Target, translation elongation factor EFTu-like domain-containing protein: MVEEKIGIVEHFFTNVSVAAIKITDGELKVGDTVHFVGATTDFKQKIDSMEINRVPVQSVKPGDDVGIKVKERVREHDVVYKVPEE

Starting nanobody, numbered sequentially along the chain: QVQLVESGGGLVQAGGSLRLSCAASGFGDSIGYMRWYRQAPGKEREWVAAIVWESGSTYYADSVKGRFTISRDNAKNTVYLQMNSLKPEDTAVYYCNVESIKNDRLLGSYWGQGTQVTVSA

Predicted starting complex, target first:
Amino acid sequence: MVEEKIGIVEHFFTNVSVAAIKITDGELKVGDTVHFVGATTDFKQKIDSMEINRVPVQSVKPGDDVGIKVKERVREHDVVYKVPEE
Amino acid sequence: QVQLVESGGGLVQAGGSLRLSCAASGFGDSIGYMRWYRQAPGKEREWVAAIVWESGSTYYADSVKGRFTISRDNAKNTVYLQMNSLKPEDTAVYYCNVESIKNDRLLGSYWGQGTQVTVSA
Repeated sequence: MVEEKIGIVEHFFTNVSVAAIKITDGELKVGDTVHFVGATTDFKQKIDSMEINRVPVQSVKPGDDVGIKVKERVREHDVVYKVPEE
Repeated sequence: QVQLVESGGGLVQAGGSLRLSCAASGFGDSIGYMRWYRQAPGKEREWVAAIVWESGSTYYADSVKGRFTISRDNAKNTVYLQMNSLKPEDTAVYYCNVESIKNDRLLGSYWGQGTQVTVSA
């Protein structure tokens, strides 16, 4: 299935394993699955929680800067794709 | 429809060199990244090198920096891995990978069958 770009990784906070992601397209909700892809990055993860300015949110839209805890290291400029539901 | 064909593997003594090739067909203008991975028996597949297709920027795992060089031929949609100063720990099956990307969409991740590299002491 084709995956649509929804954002770009702006920063990775290594001590807490949190990616700061700028949402650029579409919409992202808790329960969605995302795919982090870059030159050195390739993994999928279901979103269990999201935060804007350390406040939990259930959905995000283009223009939002969202924090998401990730299971693997990500890097600046990695692209975030939304994985279609099965 | 899409195809990745790897070649160049073999048996070599430590200190030797090999050049791997991966020819990609059927992708048109949708190659985003081409990468090399490797997997030794009993270990997880590990990333080795990558090239961003549009810019030509290259990236390497720490374990191969200074010894391996990834390069490309855009006209042939082919990527190469020049492996120098080979060590027994480089022994693995080497896989070519394409991330196919077009118009801000990830179209798919594609893998070759792998080519065996064996480095004897």

All structures and outcomes here are computed rather than measured, with each effect judged by comparing predicted interfaces.

## Mutant 1

Changing A to L at position 50 (CDR2) and L to V at position 107 (CDR3) is predicted to impair binding severely. In the parent, here the starting nanobody, A50 rests against target A39 and L107 against target V2. The mutant cannot be placed reliably on the target. Leucine may crowd the A39 loop, but the two mutations are not separated, and neither is kept.

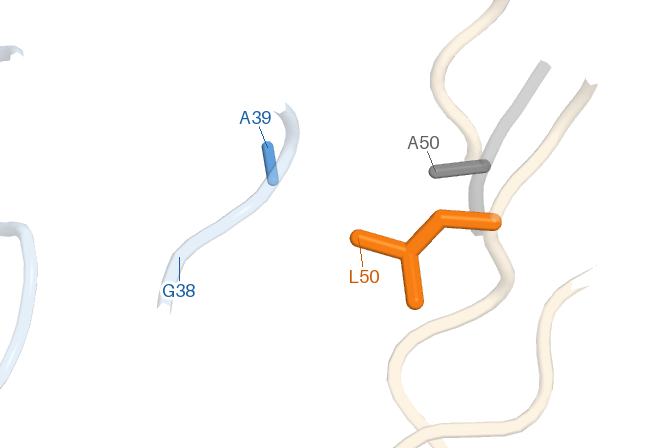
A to L at position 50 beside target G38 and A39, with the old side chain gray, the new one orange and target residues blue. These views use one predicted model apiece and draw its polar contacts as dashes; the discussion ignores those that don't recur across predictions.

## Mutant 2

With Y to M at position 33 (CDR1) and A to L at position 50, the nanobody is expected to be a much weaker binder. The parent's Y33 covers target V37, G38 and A39, next to the A50 contact. Again no dependable complex emerges. The shared L50 is a plausible cause, although losing the aromatic ring could also contribute.

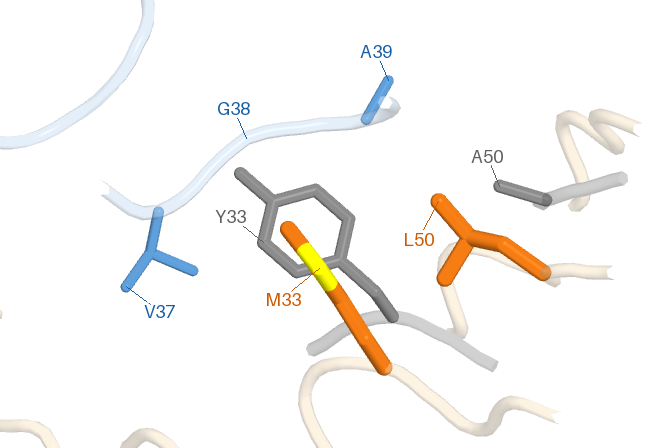
Y to M at position 33 and A to L at position 50, near target V37, G38 and A39.

## Mutant 3

Two CDR3 mutations, L to P at position 107 and S to G at position 109, are predicted to impair binding greatly. The parent's L107 meets target V2, while S109 only grazes target D42. The mutant's binding mode is uncertain. Proline restricts the backbone and glycine loosens it, so either might disturb the nearby backbone hydrogen bond from binder L106 to target E3.

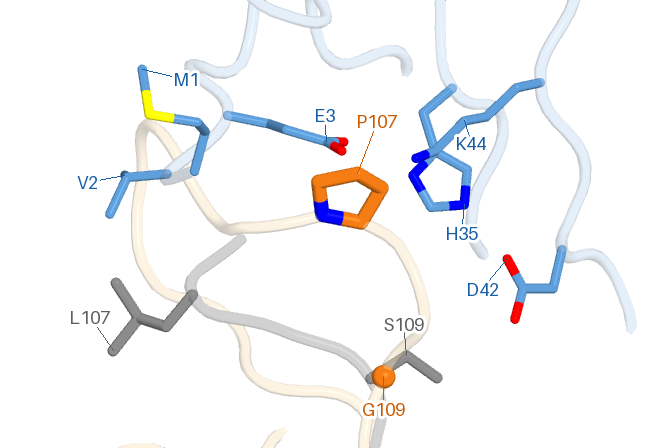
L to P at position 107 and S to G at position 109, overlaid on the parent's pose near target V2, E3 and D42.

## Mutant 4

This mutant combines R to L at position 35 (CDR1) with D to L at position 104 (CDR3), and is expected to be a far weaker binder. The parent's R35 hydrogen-bonds to the backbone of target G38, A39 and T41 and forms a salt bridge with target D42. Binder D104 lies against target K5, pairing backbone to backbone. No convincing arrangement is found for the mutant, plausibly because a leucine side chain cannot replace arginine's hydrogen bonds, though either mutation may contribute.

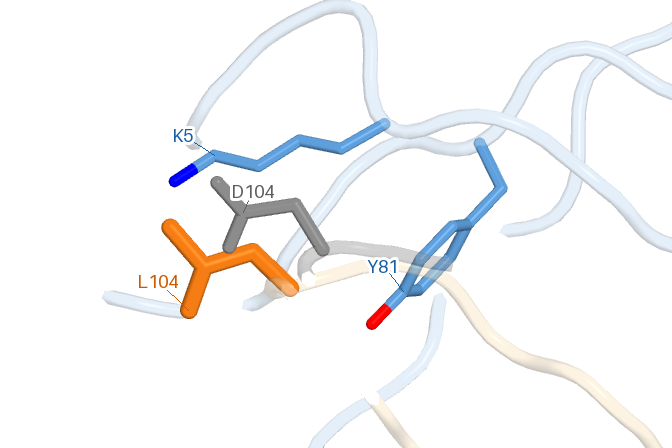
D to L at position 104, superimposed on the parent's pose beside target K5 and Y81.

## Mutant 5

Mutating Y to T at position 33 and R to L at position 105 (CDR3) is predicted to impair binding sharply. L105 still lies against target V2 and E4, as arginine does. T33, however, makes no lasting contact where tyrosine spans target V37 to A39. Threonine is probably too short for this surface, and removing a positive charge near target E4 may add to the cost.

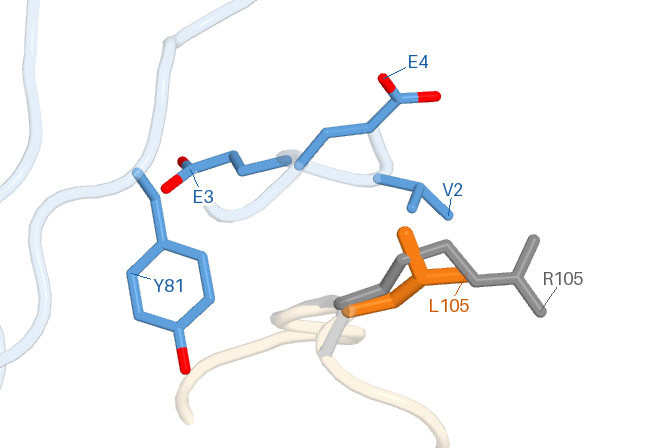
R to L at position 105, with target V2, E3, E4 and Y81.

## Mutant 6

The mutant carrying L to Y at both positions 106 and 107 is expected to be a stronger binder, and becomes the parent. Y106 keeps the backbone hydrogen bond to target E3 and the packing against target E3, H35 and Y81, and also reaches target V37. Y107 stays on target V2. Elsewhere, binder D104 gains a salt bridge to target K5, while binder R35 loses its bridge to target D42. A broad ring at 106 may suit the histidine and tyrosine on this face of the target's strands, but this pair of mutations cannot establish that.

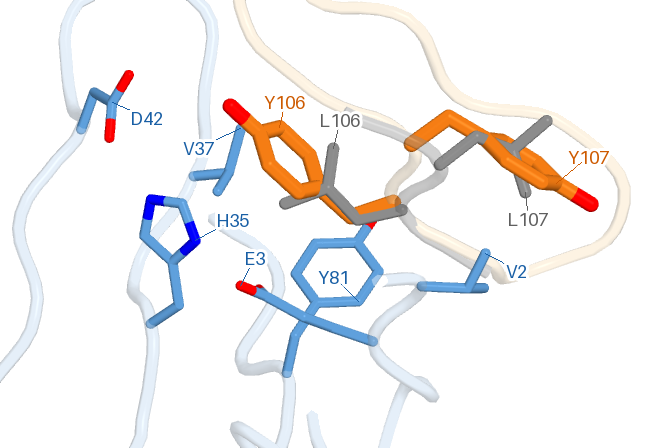
L to Y at positions 106 and 107, with target V2, E3, H35, V37 and Y81.

## Mutant 7

Together, D to A at position 104 and Y to F at position 106 are predicted to impair binding relative to the new parent. A104 retains the backbone hydrogen bond to target K5 but cannot form the salt bridge. F106 touches the same residues as tyrosine, and binder R35 regains its bridge to target D42. The cost may come from the missing charge, the missing hydroxyl or both.

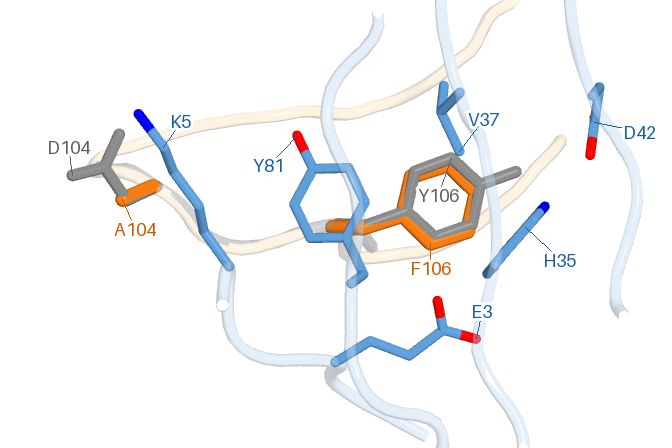
D to A at position 104 and Y to F at position 106, with target E3, K5, H35, V37 and Y81.

## Mutant 8

After R to N at position 105 and Y to A at position 106, the nanobody is expected to be a much weaker binder. In the current parent, R105 lies along target V2 and E4 and forms a salt bridge with the latter. The mutant has no well-defined placement, probably because it gives up both that charge and the ring covering target H35, V37 and Y81.

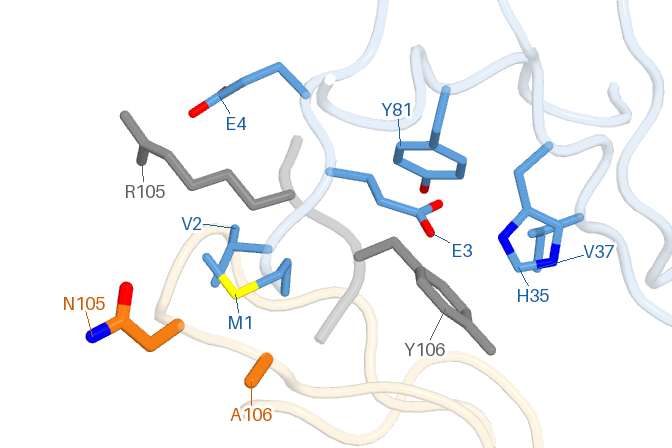
R to N at position 105 and Y to A at position 106, overlaid on the parent's pose near target V2, E4, H35 and Y81.

## Mutant 9

Introducing G to T at position 28 (CDR1) and Y to L at position 106 is predicted to impair binding. Position 28 has no persistent target contact in either form. L106 keeps all of tyrosine's partners, including target V37, and binder R35 recovers its bridge to target D42. The contacts therefore do not explain the decline. It fits a preference for tyrosine at 106, although T28 could alter the shape of CDR1.

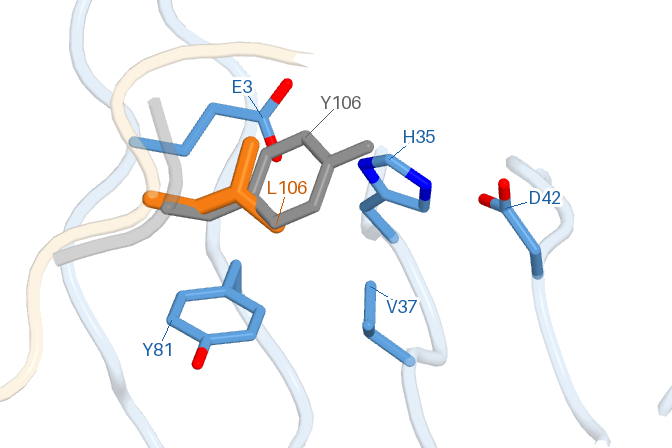
Y to L at position 106, among target E3, H35, V37 and Y81.

## Mutant 10

Y to D at position 106 and S to R at position 109 give what is expected to be a far weaker binder. The parent's Y106 is well packed, whereas S109 merely brushes target D42. The mutant's contacts cannot be assigned with confidence. Placing a short, charged aspartate against target V37 and the acidic E3 is likely unfavorable, and the effect of R109 alone is unknown.

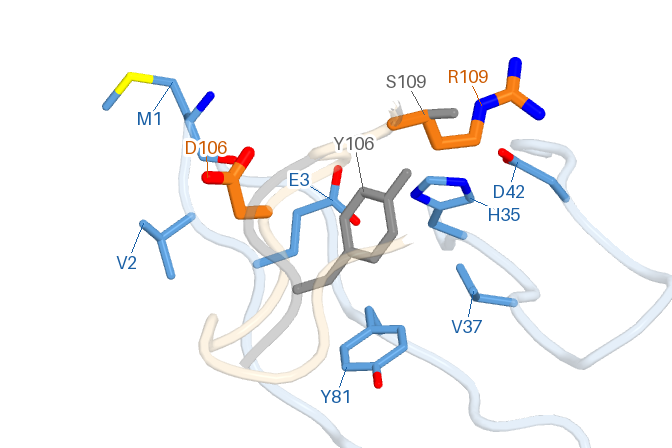
Y to D at position 106 and S to R at position 109, superimposed on the parent's pose near target E3, H35, V37 and D42.

## Mutant 11

The combination of Y to H at position 33 and R to Y at position 105 is predicted to impair binding. The smaller H33 reaches target G38 and A39 but not V37, which also loses contact with binder E99. Y105 preserves the packing on target V2 and E4 without the salt bridge. Reduced cover of V37 and the lost charge pair are both plausible causes.

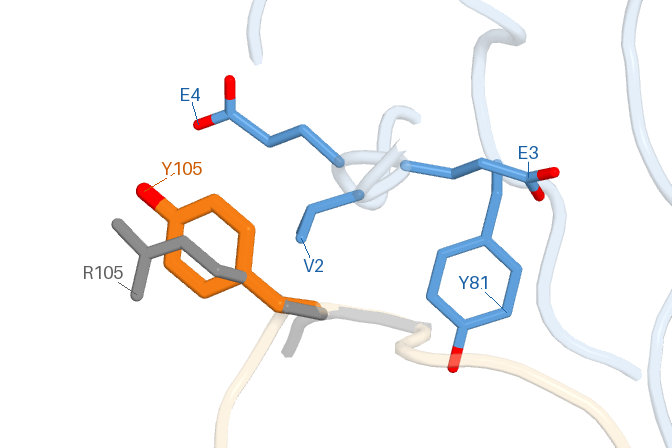
R to Y at position 105, beside target V2, E3, E4 and Y81.

## Mutant 12

With R to W at position 105 and Y to R at position 106, the mutant is expected to be a much weaker binder. It adopts no trustworthy orientation on the target. Tryptophan cannot reproduce the parent's salt bridge to target E4, and arginine probably fits target H35, V37 and Y81 less well than tyrosine. The order of the cationic and aromatic residues thus appears to matter.

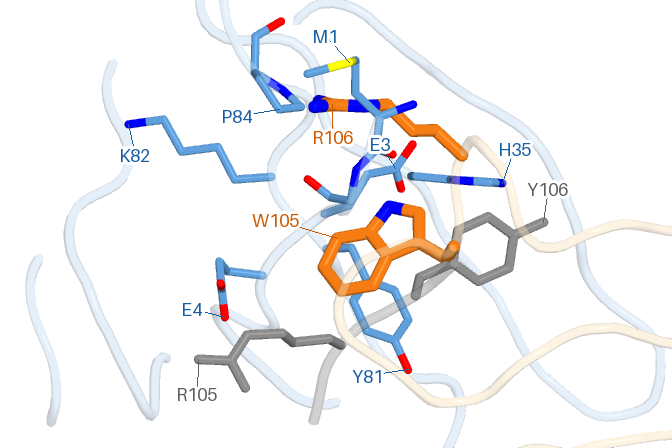
R to W at position 105 and Y to R at position 106, laid over the parent's pose near target V2, E3, E4, H35 and Y81.

## Mutant 13

Changing V to D at position 52 (CDR2) and I to M at position 101 (CDR3) is predicted to impair binding. D52 loses valine's light contact with target A39, while M101, like isoleucine, skims target V37 and Y81. Binder Y33 also loses contact with target V37, and binder Y59 with target T40. These peripheral mutations may act by unsettling their neighbors.

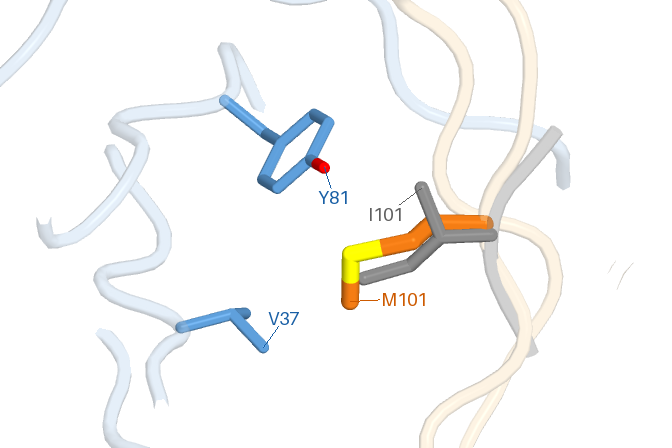
I to M at position 101, next to target V37 and Y81.

## Mutant 14

Y to W at position 59 (CDR2) and D to N at position 104 are predicted to leave binding essentially unchanged, so the parent is retained. W59 sits on target A39 and T40 as tyrosine does. N104 keeps the packing and backbone hydrogen bond with target K5 but loses the salt bridge. That bridge seems dispensable, unless the larger ring at 59 compensates.

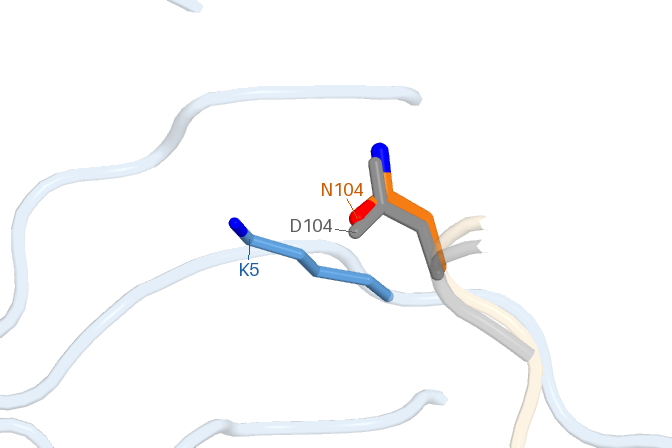
D to N at position 104, beside target K5.

## Mutant 15

Carrying A to V at position 50 and R to K at position 105, this mutant is expected to be a stronger binder and becomes the parent. K105 maintains arginine's packing on target V2 and E4 and its salt bridge to E4. V50 touches target A39 more lightly than alanine does. Binder R35 loses its hydrogen bond to target T41, and binder E99 its contact with target V37. The contacts offer no clear reason for the gain, and neither mutation can be credited alone.

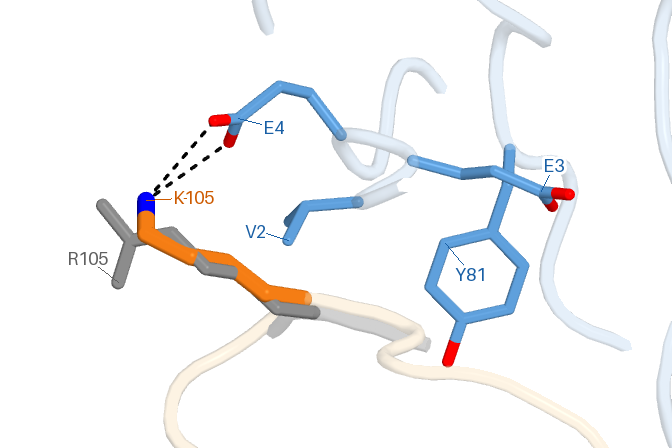
R to K at position 105, with target V2, E3, E4 and Y81.

## Mutant 16

Reverting K to R at position 105 and Y to L at position 107 is predicted to have little effect on binding, and the parent stays. R105 lies against target V2 and E4, here without a salt bridge, and binder D104 loses its bridge to target K5. L107 still meets target V2. This suggests that neither bridge is essential and that both positions allow some latitude, although opposing effects could cancel.

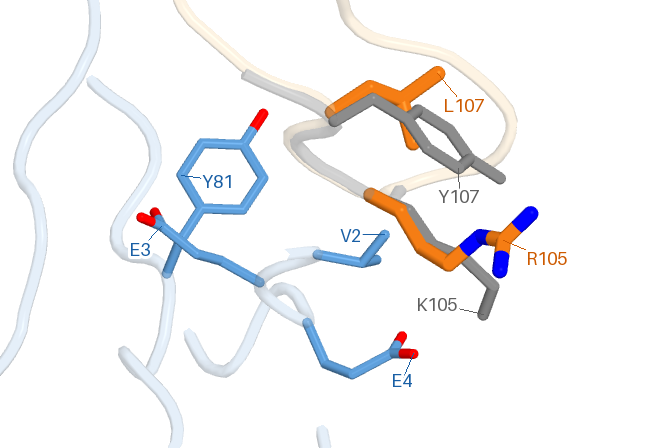
K to R at position 105 and Y to L at position 107, near target V2, E3, E4 and Y81.

## Final design and target preferences

The best design overall is mutant 15: QVQLVESGGGLVQAGGSLRLSCAASGFGDSIGYMRWYRQAPGKEREWVAVIVWESGSTYYADSVKGRFTISRDNAKNTVYLQMNSLKPEDTAVYYCNVESIKNDKYYGSYWGQGTQVTVSA

It carries A to V at position 50, R to K at position 105, and L to Y at positions 106 and 107. Its interface is modelled with confidence, and it is expected to be a much stronger binder than the starting nanobody.

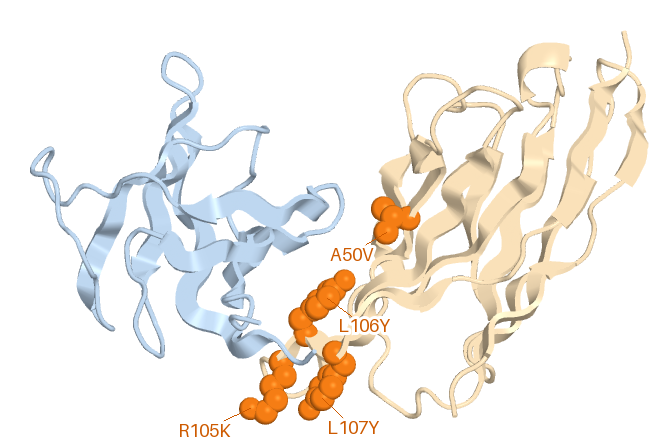
The final complex, with the target pale blue, the binder pale orange and side chains that differ from the start as orange spheres.

The predictions favor a CDR3 that runs alongside the target's N-terminal strand, with backbone hydrogen bonds from binder positions 104 and 106 to target K5 and E3. Tyrosine appears best at 106, over target H35, V37 and Y81: every mutant replacing it fares worse, although each carries a second mutation. Position 105 favors lysine or arginine beside target E4. Aspartate or asparagine appears acceptable at 104, as does tyrosine or leucine at 107 against target V2.

Around target V37 to T40, the favored binders supply tyrosine at 33, arginine at 35 to hydrogen-bond with the target backbone, valine at 50 and 52, and an aromatic ring at 59. With the same caution about paired mutations, the predictions argue against leucine at 35 or 50, smaller side chains at 33, aspartate at 52 or 106, an uncharged residue at 105, and proline at 107 combined with glycine at 109.